# Fitting a helical minibinder to a FlgD Ig-like domain

How does a helical protein grip a surface that mixes oily side chains, charged groups and exposed backbone? Burying the oily parts is favorable, but each polar group that loses its water needs a new partner. This is the problem posed by our target, a FlgD Ig-like domain-containing protein from Streptomyces.

Target sequence: MKLPATDQNTGGSNGRWAVDRFGGHIAYLNGTYGEVSIVPSGVPTSPLAQMEAQVYSPSVIGRSMPWAPVWQLNKPSTWTLALTTGSGTVLRTLTGSSTGAAVRPAWDGTTDTGAGAGSGPFTWRLTAHPRDGQGPDLTLSGTITLG

Starting binder, 94 residues: HRRRRNYSRREIRRVRRLFMRLARERTPSIFRYIRRVLQNEYGMSRREALDILDDFYELLFDFAEDAAKGLTRRVVRSFNDRLDDIIDKVLAAR

Here is the predicted structure of the unmutated complex.
Amino acid sequence: MKLPATDQNTGGSNGRWAVDRFGGHIAYLNGTYGEVSIVPSGVPTSPLAQMEAQVYSPSVIGRSMPWAPVWQLNKPSTWTLALTTGSGTVLRTLTGSSTGAAVRPAWDGTTDTGAGAGSGPFTWRLTAHPRDGQGPDLTLSGTITLG
Amino acid sequence: HRRRRNYSRREIRRVRRLFMRLARERTPSIFRYIRRVLQNEYGMSRREALDILDDFYELLFDFAEDAAKGLTRRVVRSFNDRLDDIIDKVLAAR
Repeated sequence: MKLPATDQNTGGSNGRWAVDRFGGHIAYLNGTYGEVSIVPSGVPTSPLAQMEAQVYSPSVIGRSMPWAPVWQLNKPSTWTLALTTGSGTVLRTLTGSSTGAAVRPAWDGTTDTGAGAGSGPFTWRLTAHPRDGQGPDLTLSGTITLG
Repeated sequence: HRRRRNYSRREIRRVRRLFMRLARERTPSIFRYIRRVLQNEYGMSRREALDILDDFYELLFDFAEDAAKGLTRRVVRSFNDRLDDIIDKVLAAR
């Protein structure tokens, strides 16, 4: 089976594999039924971008439930999430790294010292650094109210 | 991980095409379109659909990493096996 635009032999053992000349896409036969699959060959080169809004974004969260937003990005990142009072004081900094593309922190409403942050509105700021090293950091911000 | 029902080849191929489209074109509009399909046609909640799409993104980046070291039958078989698992989750949610 041949791909009309991207067929390039890569030395596969029975000719069921092809990669385009520049390594951009991989084509292969999928199983015994002759289905052709096309996937990207390699490293995503697009800048970090948000694909969706967070899954849960309530304006108020109770103390028994952590704030666990999801930011769906387009590639893996290392990230920092800062929670700030209205006065500009950073109370909590969370950090992490994603193996997929989504950023999935959890904040239990505590400060960096472990004390409760108290009720009220907080500003959050997410800074995500692309793990592939390509493109600028992505910064997102918003508010959350702890009830 | 175990299949609960036998699904037709046509059903499996349809879901597979959705993910393969996302693999080829990772734009916000395609992502959102596929998320809506998972919700509207397969009965997933928004969170379930986003979790499934993130599972696929993780698979894609694992594959990209492995393929960069050498595109082998093992690497492609691993990709297809994991994608089949994701497809099974989508079909099971219906």

All structures and changes in binding described here are computational predictions, not experimental observations.

Each variant is made from the best design so far, the incumbent, and compared with it. Residues belong to the binder unless assigned to the target. The starting design has no reliable placement on the target, so we cannot say what its residues touch.

## Binder helices 3 and 4

Q: What happens on mutating arginine 46 to lysine, in helix 3?

A: The variant ranks about level and is not kept. The mutation preserves the positive charge, and the placement stays uncertain.

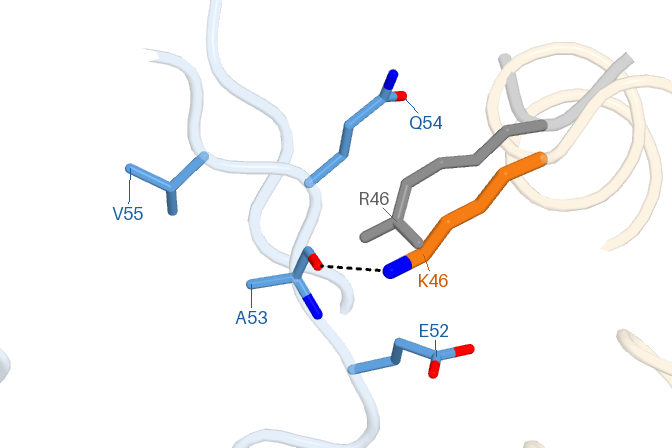
Arginine 46 to lysine, with the old side chain gray, the new one orange, and target Glu52, Ala53, Gln54 and Val55 blue. The close-ups each come from a single predicted structure, whose polar contacts are dashed; the description keeps to bonds found in a majority of the models.

Q: What about glutamate 58 to asparagine in helix 3, with arginine 73 to tyrosine and phenylalanine 79 to tryptophan in helix 4?

A: The rank hardly moves, and the incumbent stays. Removing two charges and adding aromatic surface does not settle the binder.

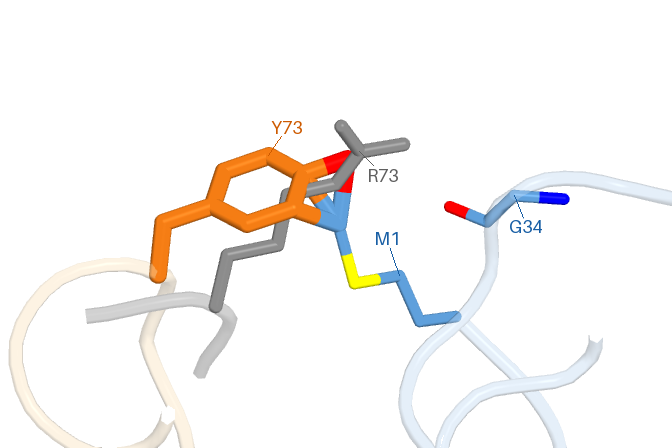
Arginine 73 to tyrosine near target Met1 and Gly34, with the old binder laid onto the new pose.

## Position 61 in helix 3

Q: How does alanine 23 to leucine in helix 1 fare alongside leucine 50 to isoleucine and phenylalanine 61 to leucine in helix 3?

A: This variant ranks lower. All three positions stay hydrophobic, and no trustworthy contacts identify the cause.

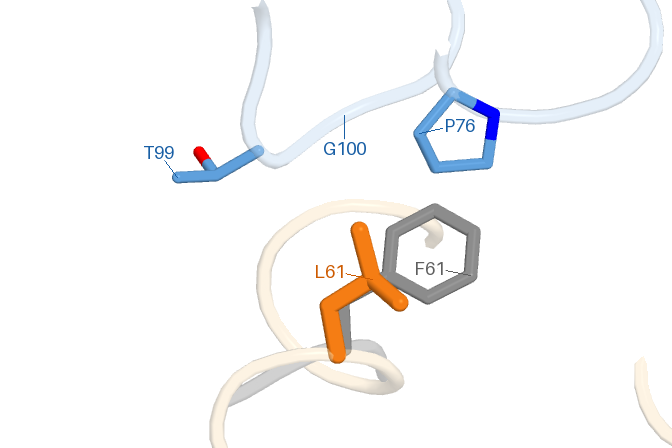
Phenylalanine 61 to leucine near target Pro76, Thr99 and Gly100, with the old binder overlaid.

Q: Suppose we mutate phenylalanine 61 to isoleucine and, in helix 4, valine 76 to tryptophan?

A: The pair ranks lower. One position loses a ring and the other gains one, so either could be responsible.

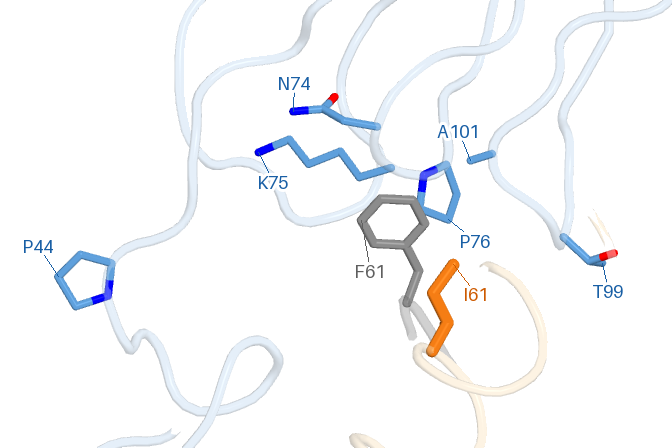
Phenylalanine 61 to isoleucine beside target Pro44, Lys75 and Pro76.

Q: What does phenylalanine 61 to arginine do alone?

A: It lowers the rank. A flexible, positively charged side chain seems a poor substitute for the ring.

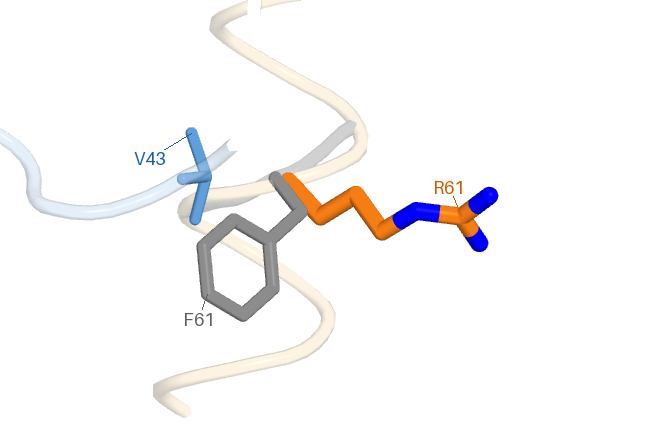
Phenylalanine 61 to arginine near target Val43, with the old binder overlaid.

Q: And the opposite charge, phenylalanine 61 to glutamate?

A: This too ranks lower. Since both charges lose, the likelier cause is the removal of phenylalanine.

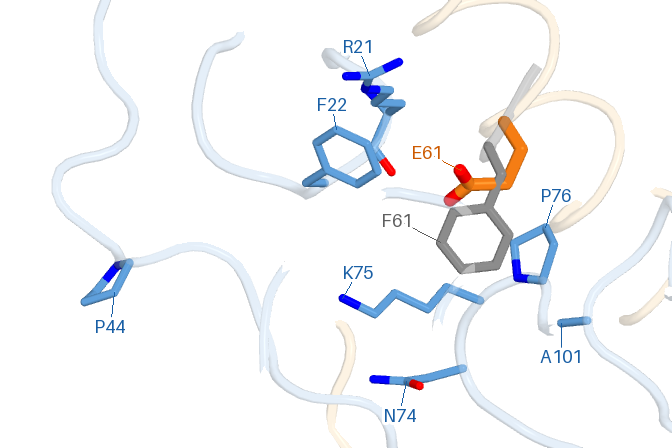
Phenylalanine 61 to glutamate among target Arg21, Phe22, Pro44 and Lys75.

Q: What about phenylalanine 61 to isoleucine by itself?

A: Again the variant ranks lower, this time without Trp76. Hydrophobicity alone appears insufficient, and the size or flatness of the ring may matter.

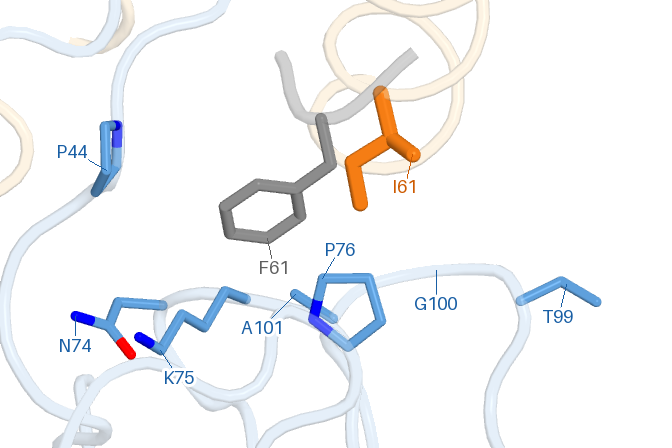
Phenylalanine 61 to isoleucine with target Asn74, Lys75, Pro76 and Thr99.

## Surfaces across the four helices

Q: What follows from proline 28 to methionine, phenylalanine 63 to methionine and arginine 73 to asparagine, in helices 2, 3 and 4 respectively?

A: The combination ranks lower. It gives up a backbone restraint, an aromatic ring and a charge, and their effects cannot be separated.

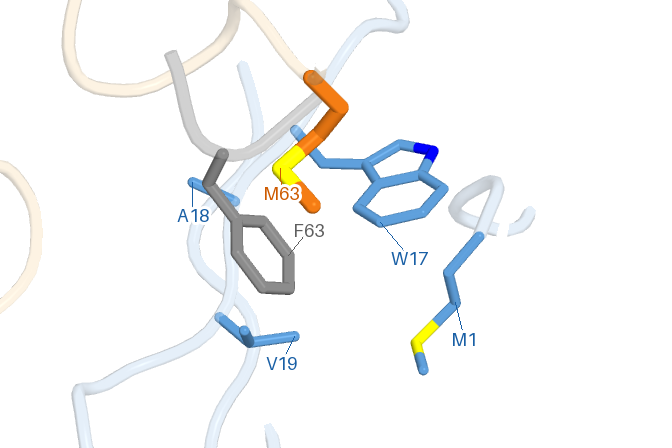
Phenylalanine 63 to methionine near target Trp17, Ala18 and Val19, with the old binder overlaid.

Q: How does alanine 23 to leucine do when paired with proline 28 to valine?

A: It roughly ties with the incumbent and is set aside. Helices 1 and 2 gain hydrophobic bulk, but no dependable pose emerges.

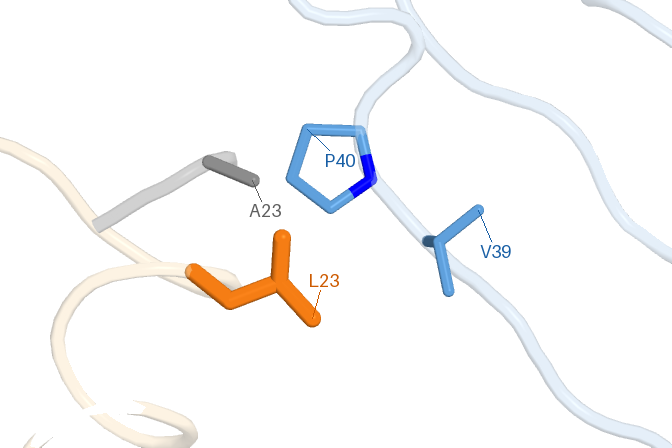
Alanine 23 to leucine beside target Val39 and Pro40.

Q: What if leucine 50 to phenylalanine and phenylalanine 61 to glutamate come with alanine 93 to serine, near the end of helix 4?

A: The result ranks lower. Glu61 also loses alone, so it may be explanation enough.

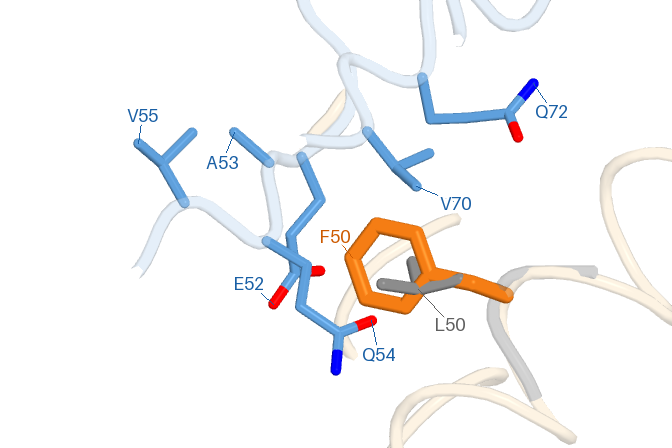
Leucine 50 to phenylalanine near target Glu52, Val55, Val70 and Gln72.

Q: Within helix 3, what do arginine 47 to glutamate and aspartate 51 to glutamate do?

A: They leave the rank about the same and are dropped. With one charge reversed and another extended, the placement is still unresolved.

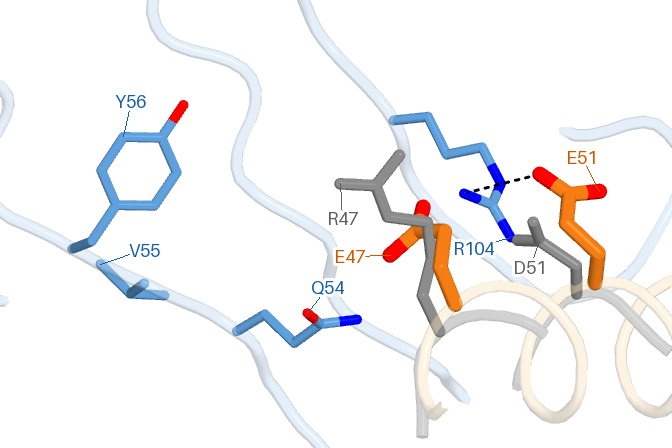
Arginine 47 to glutamate and aspartate 51 to glutamate, with target Gln54, Tyr56 and Arg104.

Q: How does arginine 16 to histidine, in helix 1, compare?

A: It ranks about even, so Arg16 stays. At this stage the long, charged side chain shows no clear advantage over a mostly neutral ring.

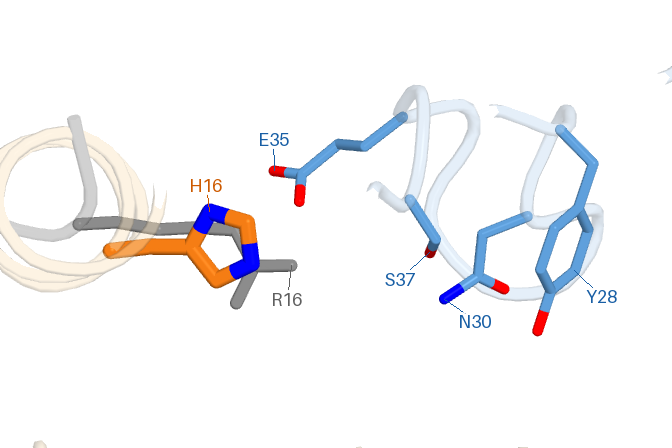
Arginine 16 to histidine near target Tyr28, Asn30 and Glu35.

Q: What comes of removing a methyl group, by mutating alanine 23 to glycine?

A: The rank is essentially unchanged, and Ala23 is retained. Gly23 makes no lasting contact with the target.

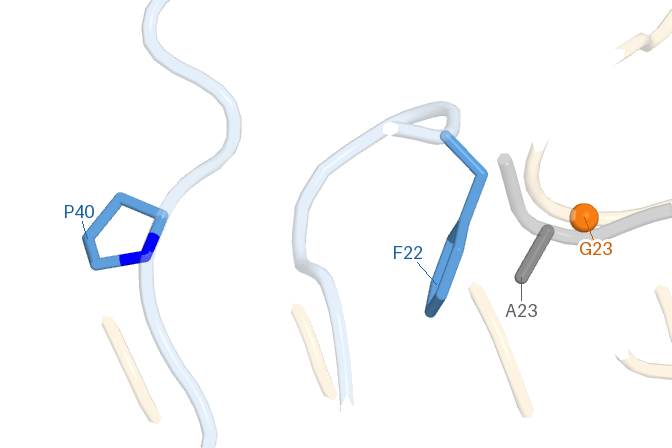
Alanine 23 to glycine with target Phe22 and Pro40.

Q: What about arginine 35 to histidine in helix 2, plus arginine 47 to leucine and leucine 50 to arginine in helix 3?

A: Together they rank lower. Exchanging oily and charged positions might disturb helix packing, but there is no reliable complex to explain the loss.

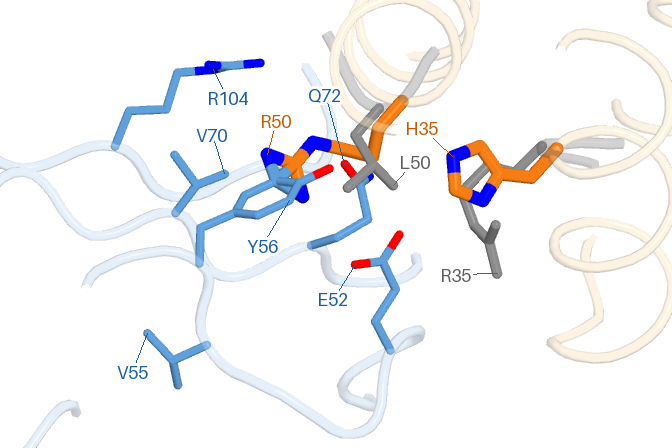
Leucine 50 to arginine and arginine 35 to histidine, with target Glu52, Tyr56, Gln72 and Arg104.

Q: Where do proline 28 to alanine and arginine 32 to tyrosine in helix 2, with asparagine 80 to aspartate in helix 4, leave the design?

A: It ranks lower than the starting design, which is still the incumbent. The pose remains uncertain, and so does the cause.

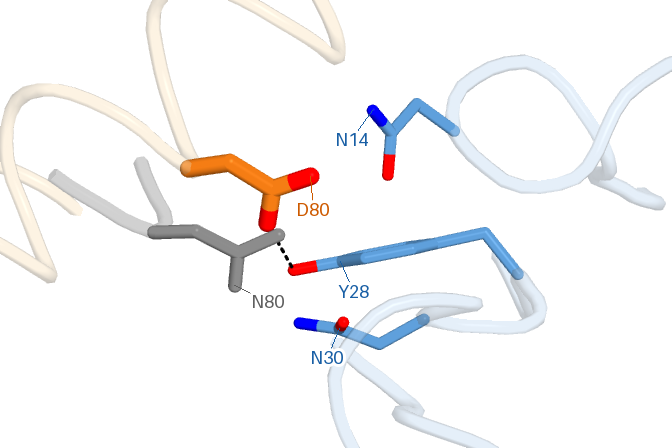
Asparagine 80 to aspartate near target Asn14, Tyr28 and Asn30.

## The binder's loops and helix 3

Q: What happens with arginine 26 to proline and lysine 69 to proline, both in loops, plus tyrosine 57 to leucine in helix 3?

A: The variant ranks far higher and becomes the incumbent, now with a defined pose. Leu57 rests against target Asn74 and Ala101, Pro26 grazes target Ser46 and Met51, and Pro69 has no persistent target contact.

Proline restricts backbone motion, so stiffer loops may hold the helices in a suitable arrangement. Leucine may also fit where tyrosine is too bulky. No variant isolates these mutations, so the gain belongs to the set.

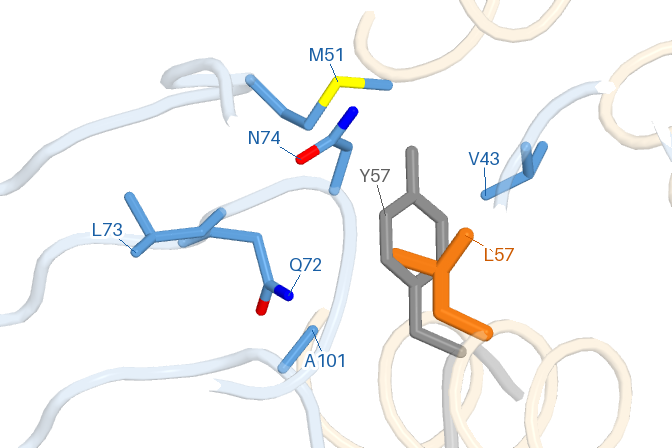
Tyrosine 57 to leucine among target Val43, Met51, Asn74 and Ala101.

Q: In helix 3, Leu60 lies against target Val43, and Ala64 against target Pro44. What do leucine 60 to alanine and alanine 64 to serine do?

A: The pair ranks higher, and both are carried forward. Ala60 only brushes target Ile26 and Val43. Ser64 keeps the contact with target Pro44 and adds a hydrogen bond to the backbone of target Gly23.

The binder also shifts. Arg16 now meets target Tyr28, Ala23 forms a backbone-to-backbone hydrogen bond with target Gly42, and the Pro26 backbone bonds to target Asn74. A smaller residue at 60 may let the helix reseat while serine satisfies a backbone group, though neither is tested alone.

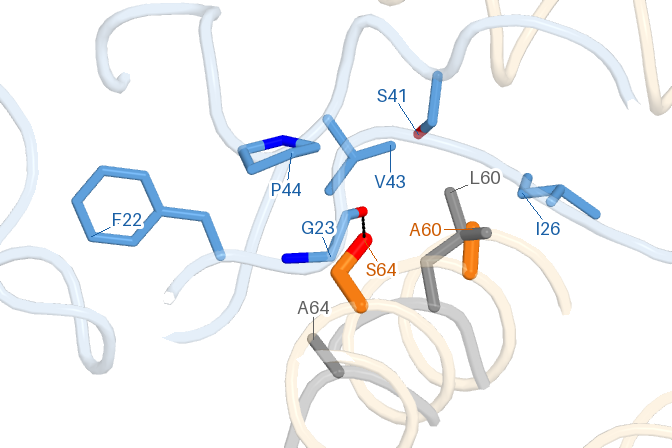
Leucine 60 to alanine and alanine 64 to serine, with target Gly23, Ile26, Val43 and Pro44.

Q: Ser64 bonds to the backbone of target Gly23 and touches target Pro44. What does serine 64 to aspartate do?

A: It ranks higher and replaces the incumbent. Asp64 hydrogen-bonds to the backbone of target Gly24 and still touches target Pro44. Elsewhere, Arg9 gains a hydrogen bond to target Thr32, and Phe63 settles against target Phe22.

A carboxylate is a good acceptor for a backbone NH. That bond and the added contacts plausibly outweigh repulsion from the nearby target Asp132.

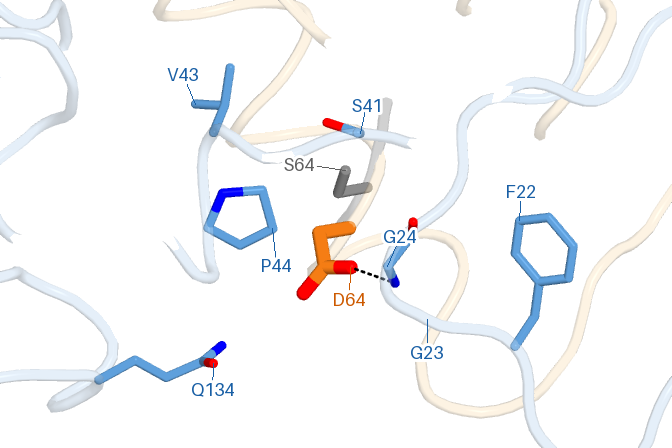
Serine 64 to aspartate beside target Phe22, Gly23, Gly24 and Pro44.

## The whole interface

This variant is the best overall and ranks far higher than the start, with a confidently predicted interface. It carries Pro26, Leu57, Ala60, Asp64 and Pro69.

Final sequence: HRRRRNYSRREIRRVRRLFMRLAREPTPSIFRYIRRVLQNEYGMSRREALDILDDFLELAFDFDEDAAPGLTRRVVRSFNDRLDDIIDKVLAAR

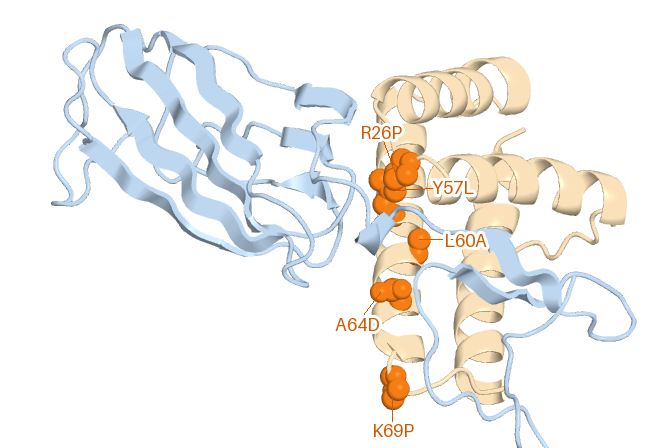
The final complex, with the target pale blue, the binder pale orange and the side chains that differ from the start as orange spheres.

## What this target wants from a binder

The predictions favor a helix 3 that combines large rings with smaller neighbors. Phe61 lies against target Val43, Lys75, Pro76, Arg131 and Asp132, which may explain why every variant replacing it ranks lower. Phe63 covers target Phe22 and His25 through Ala27. Around them, the favored design has a medium aliphatic side chain at 57, a small one at 60 and prolines at loop positions 26 and 69, all supported only in combination. At 64 it has a short hydrogen-bond acceptor facing target backbone, where aspartate outranks serine directly.

Other contacts are modelled but not individually tested in this pose. Met20, Val76, Phe79 and Asn80 cover the target strand from Ile26 to Leu29, and Leu71 reaches target Val19 and Phe22. Phe31 meets target Met51, while Asp54 bonds to target Gln72 and the backbone of target Ala101 and Ala102. Salt bridges join Arg35 and Arg46 to target Glu52, Asp51 to target Arg104, and Asp62 and Glu65 to target Arg131.

The predictions argue most clearly against a charged or aliphatic replacement for Phe61, and more tentatively against bulk at 57 and 60. They favor keeping that ring, leaving room beside it and giving the target's exposed loop backbone polar partners.